A nanobody against a Pedobacter NTF2 fold domain-containing protein

Target sequence: MKKTALLSIMSITMLLLTSCQHSTEQKEWDVSQGYVPDSTTAVQIAQILFVRVYGEKVLEKKPFVATLKNGNVWVVEGTLKEQKGGVPHLEMQKSDGKIIYLIHGK

Starting nanobody sequence: QVQLVESGGGLVQAGGSLRLSCAASGSTLTFILMGWYRQAPGKERELVAAILSAGSTYYADSVKGRFTISRDNAKNTVYLQMNSLKPEDTAVYYCNFEGYSGGVVIGDAEDYWGKGTPVTVSS

Co-folded model of the target and the binder:
């Protein structure tokens, strides 16, 4: 009798559909604080870009620290260490994430 | 052309204080780093202190707790307050700025150096 196998298939299908519906729910994104709302987000974006432009060696300049200039521009900089070269520096609009500057010191 | 002008050096007794200043003139650059190096006779030039545009600082171990670096971004000026001076602080002090122009979006900063200001700490 194959009725038990059909019920198992229907149960698996319902679970998968429930998971898909839950996965497709749009999380509410509050953009009132801009696309780059906090220092953690600014650092994460900056690190991706630093690595893409300067290579993974730039990670030696961690931690990267974000500071908000004039309430509207994130400034993300690496950490100065002993007699090493300069650090990466990024300026990015808080509102829309536009990259203003991406510069590395010497 | 960017010029860095140091001031505030001189002769001081051990235990005394000096304040160095360095200003960039004729500049439209943005400076990501302002700092101080020193070179004593017969020694290699060494980094003393540096400050980033957002205020993060570095100090050499030999000066921690005695020297304080600060900057005024509106005046493109860096300061080094040197307290509890010792004879081993005797050196020529050079300011160093790293900057970039407003036309550059991605790149490397350029280095600019002052001519140096001598500091002598007598015992």
């Amino acid at each position: 009798m194959k009725k038990t196998a059909l019920l198992s298939i229907m149960s698996i299908t319902m679970l998968l559909l429930t998971s898909c519906q839950h996965s497709t729910e749009q999380k509410e994104w509050d953009v009132s604080q801009g696309y780059v709302p906090d220092s953690t987000t600014a650092v994460q974006i900056a690190q991706i870009l630093f690595v893409r432009v300067y290579g993974e060696k730039v990670l030696e300049k961690k931690p990267f620290v974000a500071t908000l200039k004039n309430g509207n521009v994130w400034v993300v900089e690496g950490t100065l260490k002993e007699q090493k070269g300069g650090v990466p520096h990024l300026e990015m609009q808080k509102s829309d994430g536009k990259i203003i500057y991406l510069i590395h010191g010497k | 052309q960017v010029q860095l002008v140091e001031s505030g050096g001189g002769l001081v007794q051990a235990g005394g204080s000096l304040r160095l200043s360095c200003a960039a003139s004729g500049s439209t650059l943005t400076f990501i780093l302002m700092g101080w190096y020193r070179q004593a006779p017969g020694k290699e030039r060494e980094l003393v202190a540096a400050i980033l545009s957002a205020g993060s600082t570095y100090y050499a171990d030999s000066v921690k707790g005695r020297f304080t670096i600060s900057r005024d971004n509106a005046k493109n000026t860096v300061y080094l307050q040197m307290n509890s001076l010792k004879p081993e602080d005797t050196a020529v002090y050079y300011c160093n700025f790293e900057g970039y122009s407003g036309g550059v979006v991605i790149g490397d900063a350029e280095d600019y150096w002052g001519k140096g200001t001598p500091v002598t700490v007598s015992s």

The site consists mainly of target strands and adjoining loops. The binder's CDR1 and CDR2 gather around target Glu77, Leu80 and His89, while CDR3 pairs its backbone with target Leu102 and His104 and forms a salt bridge with Lys106. Residues are numbered sequentially along each chain, without an antibody numbering scheme.

All structures, and all judgments of whether binding rises, falls or holds, are computed rather than measured. Each variant is built on the baseline, the best design so far, and mutations always refer to the binder.

1. As long as G102Q and G107P are included, the binder is predicted to fall far below the baseline. No reliable pose emerges. Binder Gly102 only brushes target Tyr101, but the Gly107 backbone hydrogen-bonds to target Tyr54, Leu102 and His104. Proline lacks an amide hydrogen and restricts the backbone, making it the likelier cause.

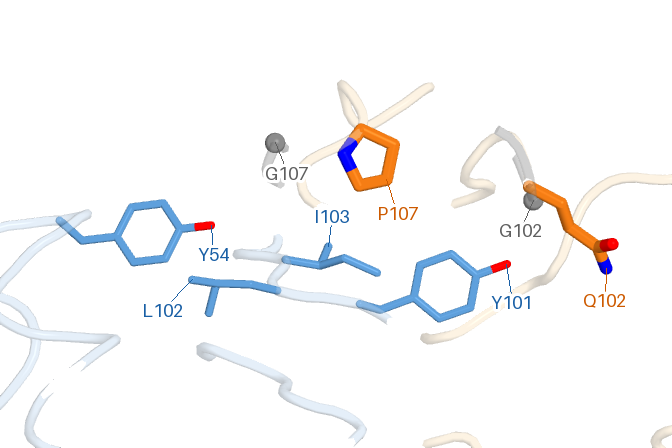
G107P and G102Q near target Tyr54, Tyr101 and Leu102, with old side chains gray, new ones orange and target residues blue. In every panel, a dashed line is a polar contact in that particular model; the description keeps to bonds found in a majority of the models.

2. Relative to the baseline, L33S with L52R sharply lowers predicted affinity. Both original leucines rest against target Leu80, and binder Leu52 also meets target Glu77 and Val87. The variant cannot be placed with confidence, but two polar replacements plausibly break up this hydrophobic cluster.

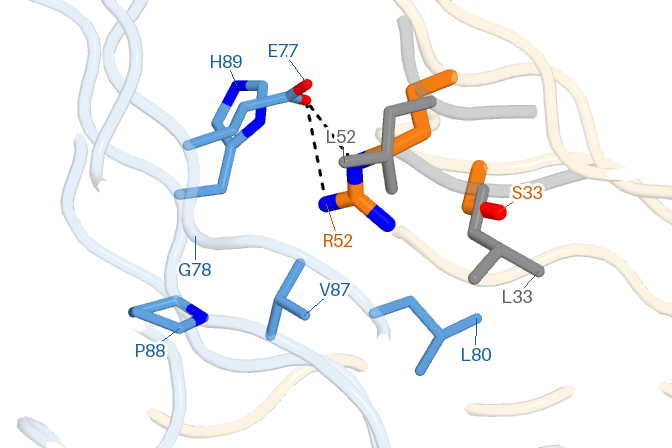
L52R and L33S near target Glu77, Leu80 and Val87.

3. The short version for Y58R with A109N: much worse binding is expected. Binder Tyr58 normally lies along the target loop from Leu80 to Glu82, while Ala109 pairs its backbone with target His104. With no dependable pose, the damage cannot be assigned to either region.

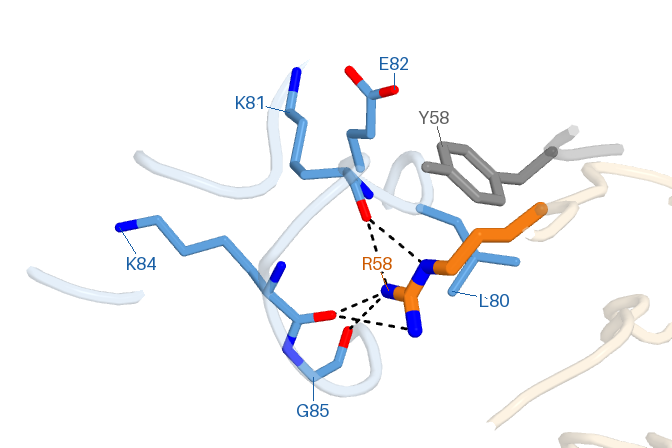
Y58R beside target Leu80, Lys81 and Glu82.

4. With Y100P and V105I included, the binder is predicted to underperform the baseline. Binder Pro100 still contacts target Tyr101 and Ile103 but lacks the tyrosine's hydrogen bond to Glu91. Binder Ile105 keeps its backbone pairing and adds contact with target Tyr101. Despite other gains, the salt bridge from binder Glu110 to target Lys106 disappears, so polar losses may outweigh the added packing.

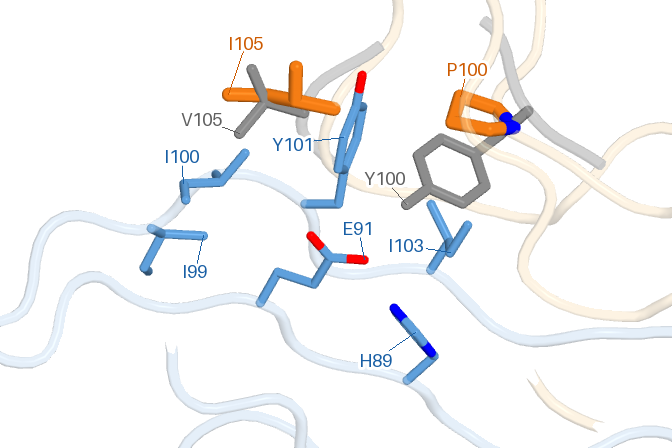
V105I and Y100P near target Glu91, Tyr101 and Ile103.

5. Against the baseline, L33I with I106S lowers computed affinity. Binder Ile33 loses the leucine's contact with target Leu80 and only grazes Val87, while position 106 is peripheral before and after. This suggests that shape matters at position 33, since isoleucine is just as nonpolar but branches closer to the backbone.

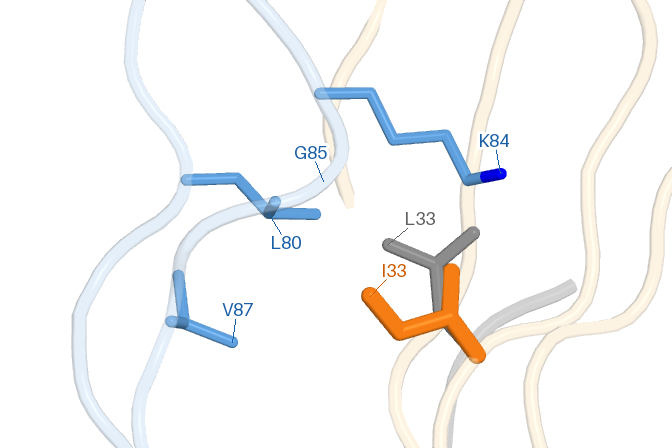
L33I near target Leu80 and Val87.

6. In short, Y58L with V105F gives much weaker predicted binding. The original residues supply packing against target Leu80 to Glu82 and backbone pairing with target Leu102, respectively. Leucine may fit the loop poorly, or phenylalanine may crowd the strand, but there is no trustworthy pose to settle the question.

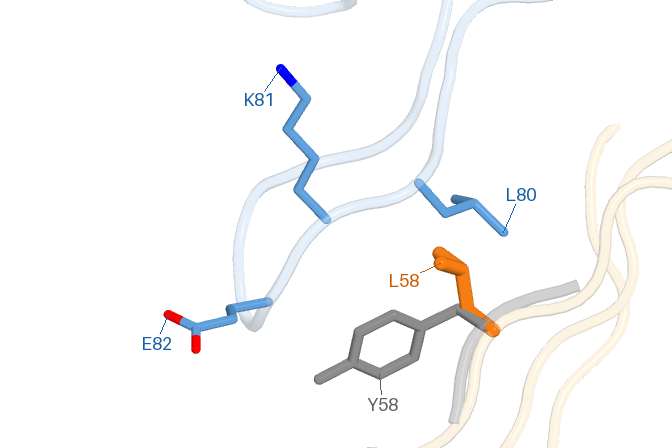
Y58L, laid onto the earlier design's pose, beside target Leu80, Lys81 and Glu82.

7. As long as it carries G107R and A109I, the binder is expected to trail the baseline badly. Both positions ordinarily form backbone hydrogen bonds with target His104. The variant finds no convincing placement, perhaps because bulky side chains obstruct the close approach that glycine and alanine allow.

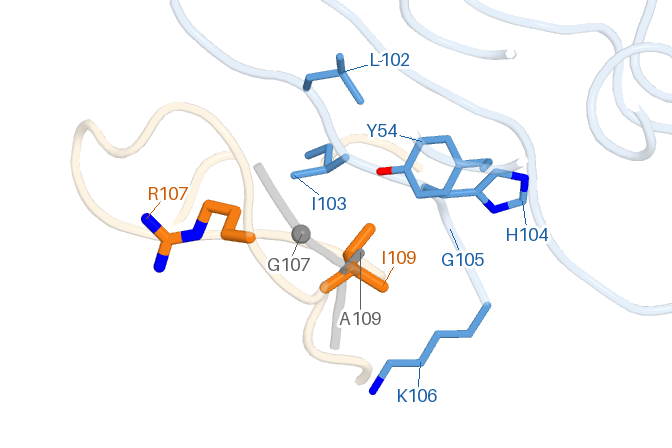
A109I and G107R near target Tyr54, Leu102 and His104.

8. Compared with the baseline, A50V with Y100W greatly reduces modelled affinity. Binder Ala50 sits at the fringe of target Leu80, and Tyr100 lies against target Tyr101 and Ile103 while bonding to Glu91. Both mutations add bulk, so crowding is possible, although the variant's pose is too uncertain to show it.

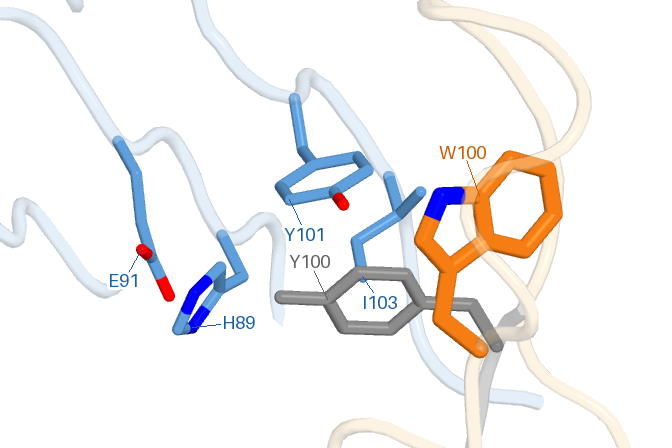
Y100W among target His89, Glu91, Tyr101 and Ile103.

9. The prediction for I32S with Y58N: likely worse binding. Binder Ser32 still meets target His89. Binder Asn58 keeps target Leu80 and bonds to the Lys81 backbone, but no longer covers Glu82. Reduced nonpolar surface and loss of the salt bridge to target Lys106 may outweigh the contacts gained in CDR3.

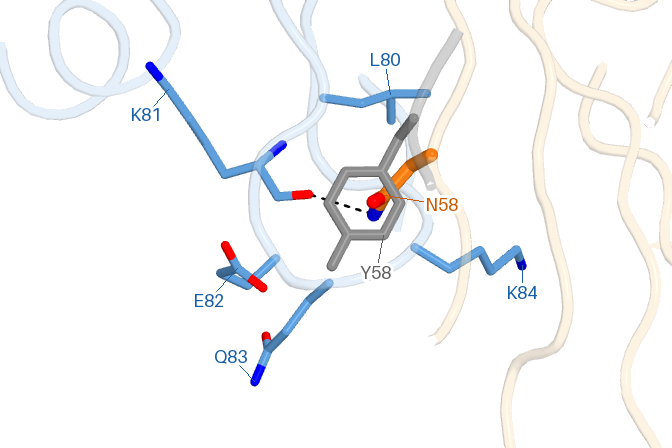
Y58N alongside target Leu80, Lys81 and Glu82.

10. With I106R and G107T present, the binder is predicted to fall short of the baseline. Binder Thr107 loses the glycine's hydrogen bonds to target Tyr54, Leu102 and His104. Pairing with Leu102 shifts from binder Val105 to Arg106, and the salt bridge to target Lys106 goes. A disturbed strand alignment is a reasonable explanation.

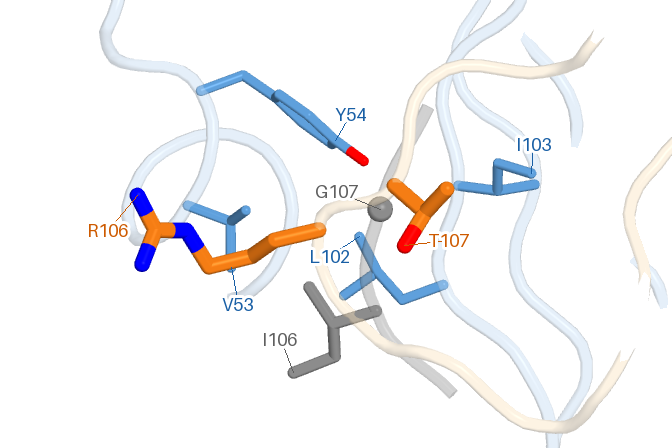
G107T and I106R near target Val53, Tyr54 and Leu102.

11. Together, S53H and G102Y keep predicted affinity about at baseline. Binder His53 gives up the serine's side-chain hydrogen bond to target Glu77, but bonds to it through the backbone and leans on target His89. Binder Tyr102 makes no lasting contact. The exchanges appear to balance, and the starting design remains the baseline.

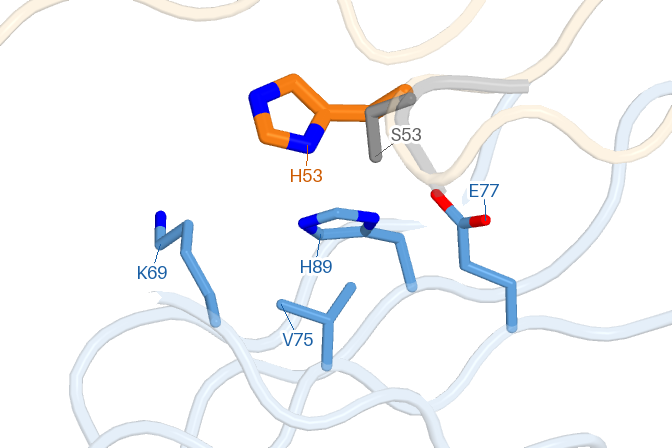
S53H near target Val75, Glu77 and His89.

12. The short version for I106V with E110D: far worse predicted binding. Binder Ile106 makes only glancing contacts, whereas Glu110 forms the salt bridge to target Lys106. Aspartate may not reach as far, but no credible pose is available, and the contacts do not explain so large a drop.

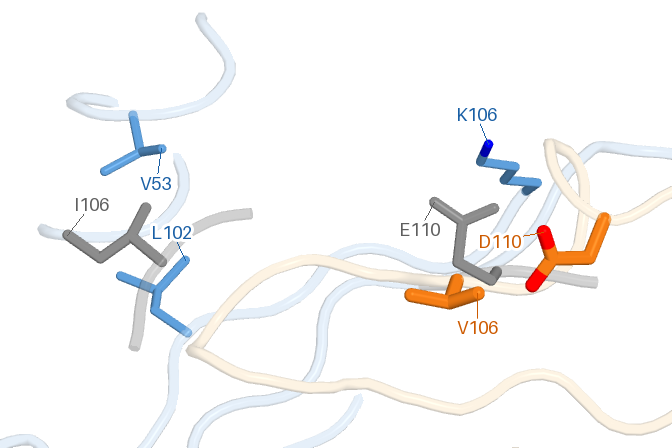
I106V and E110D, laid onto the earlier design's pose, near target Val53, Leu102 and Lys106.

13. As long as G102P and D108E are included, the binder is predicted to outbind the baseline. Binder Pro102 makes a backbone hydrogen bond to target Tyr101, which glycine only skimmed. Binder Glu108 remains marginal, while Asp111 gains contact with target Lys106. Proline may steady CDR3 in a useful shape, though neither mutation is tested alone. Both enter the baseline.

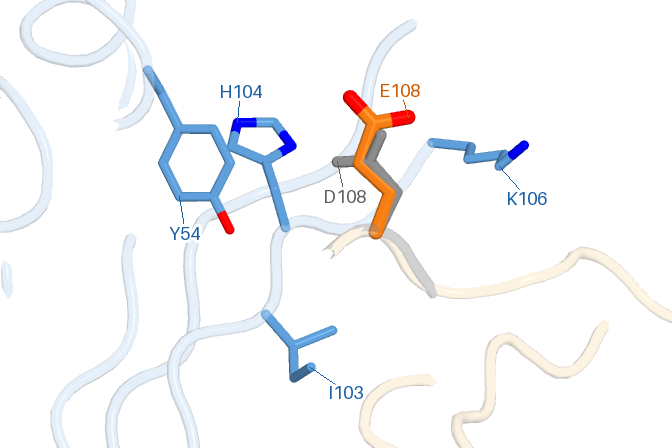
D108E near target Tyr54, His104 and Lys106.

14. Against the new baseline, L52T with E108D lowers predicted affinity. Binder Thr52 gains a hydrogen bond to target Glu77 but loses the leucine's contact with Val87. Alongside the reversion at 108, binder Glu98 and Asp111 stop packing against target Lys106. Either loss could contribute.

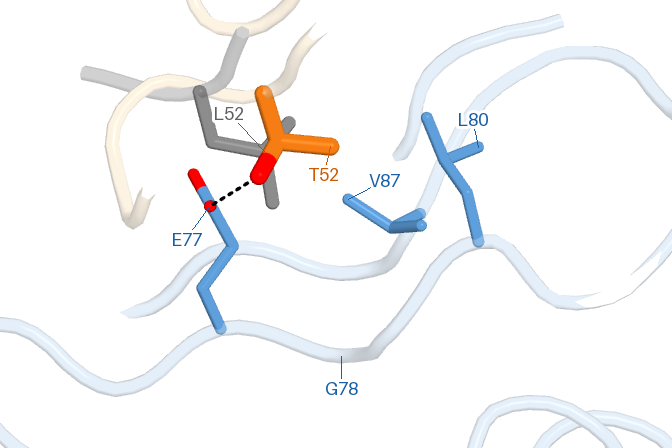
L52T beside target Glu77, Leu80 and Val87.

15. In brief, Y58I with Y100V gives better predicted binding. Binder Ile58 preserves the tyrosine's contacts with target Leu80, Lys81 and Glu82. Binder Val100 keeps target Ile103 while giving up Glu91 and Tyr101. Binder Thr30 now meets target Tyr101, and binder Ile106 meets target Val53, suggesting that compact side chains let neighbors settle in. Both mutations are carried forward.

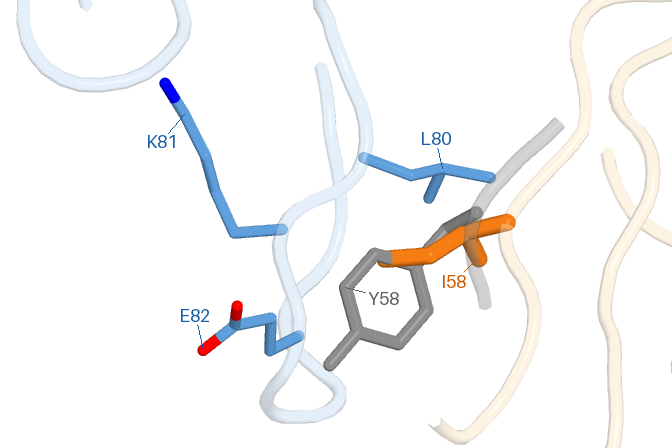
Y58I beside target Leu80, Lys81 and Glu82.

16. With A50L and E108Q added, the binder is expected to underperform this baseline. Both positions go from slight contact to packing, Leu50 against target Leu80 and Gln108 against target Lys106. However, binder Glu98 loses target Gly105, and binder Ile106 loses target Val53. Those losses, or removing a negative charge near the lysine, may cost more than is gained.

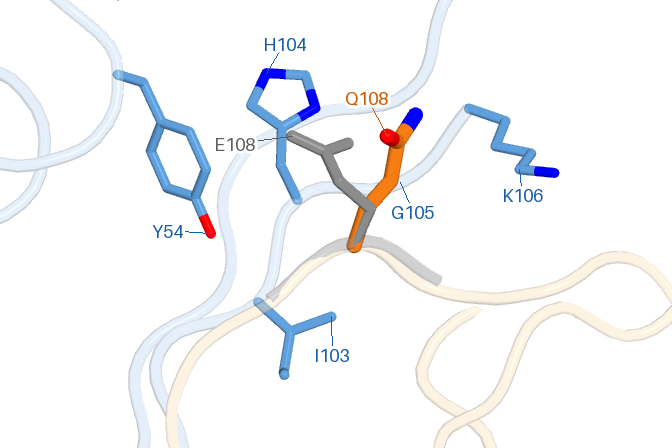
E108Q near target His104, Gly105 and Lys106.

17. Relative to the baseline, L52T with S53D reduces computed affinity. Binder Thr52 again bonds to target Glu77 and loses Val87. Binder Asp53 touches target His89 but replaces the serine's hydrogen bonds with a negative charge close to target Glu77 and Glu91. Repulsion probably compounds the poorer packing.

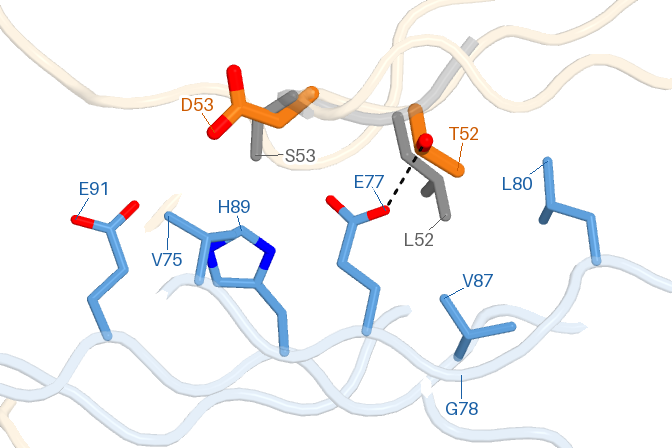
L52T and S53D near target Glu77, Val87, His89 and Glu91.

18. The prediction for S53Q with G107S: likely weaker binding. Binder Gln53 trades a side-chain hydrogen bond to target Glu77 for one to Glu91 and touches His89. Binder Ser107 retains the glycine's backbone bonds, although Glu98 loses packing against target Lys106. These modest shifts do not clearly explain the result, and the baseline stands.

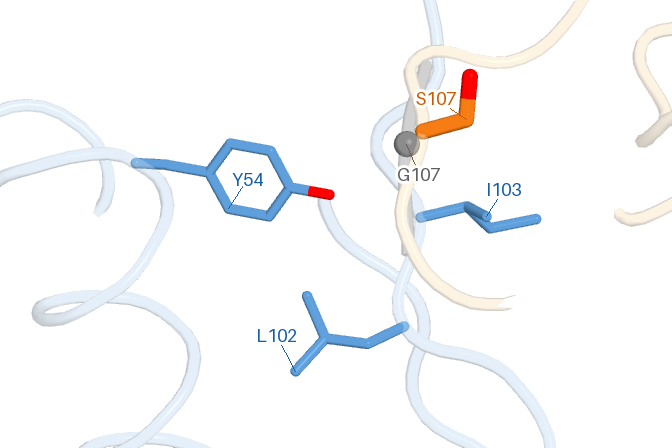
G107S near target Tyr54, Leu102 and Ile103.

The best design overall is variant 15, which carries Y58I, Y100V, G102P and D108E. It is predicted to bind better than the starting nanobody, with moderate confidence in the modelled interface.

Final sequence: QVQLVESGGGLVQAGGSLRLSCAASGSTLTFILMGWYRQAPGKERELVAAILSAGSTIYADSVKGRFTISRDNAKNTVYLQMNSLKPEDTAVYYCNFEGVSPGVVIGEAEDYWGKGTPVTVSS

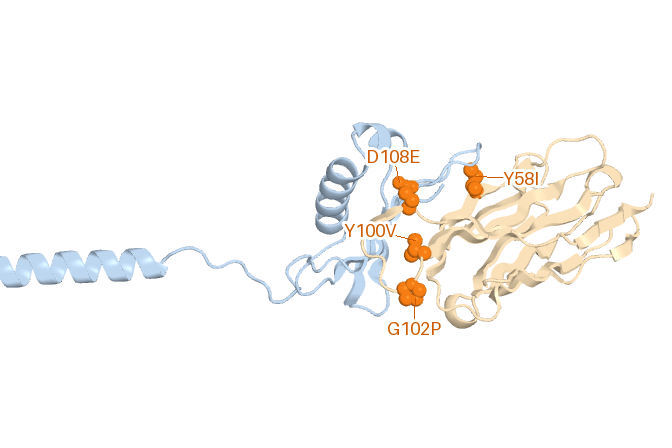
The final complex, with the target pale blue, the binder pale orange and side chains that differ from the start as orange spheres.

For this target, the predictions favor a CDR3 that pairs its backbone with target Leu102 and His104 through binder Val105, Gly107 and Ala109, with Glu98 holding target Gly105 and Lys106. Glycine at 107 and alanine at 109 look safest, since every variant replacing either fares worse. The predictions also favor nonpolar packing around target Leu80 from binder Leu33, Leu52 and Ile58, and against target Ile103 from binder Ile32 and Val100. A neutral hydrogen-bonding residue such as binder Ser53 suits target Glu77, and binder Pro102 and Glu108 are favored as a pair.

The models argue against an acid at binder position 53, polar replacements in the cluster around target Leu80, and proline or bulk at 107. Similar chemistry is no guarantee either, as the variant with leucine at 58 fares far worse while the one with isoleucine improves. Because all mutations come in pairs, these preferences at single positions remain inferences.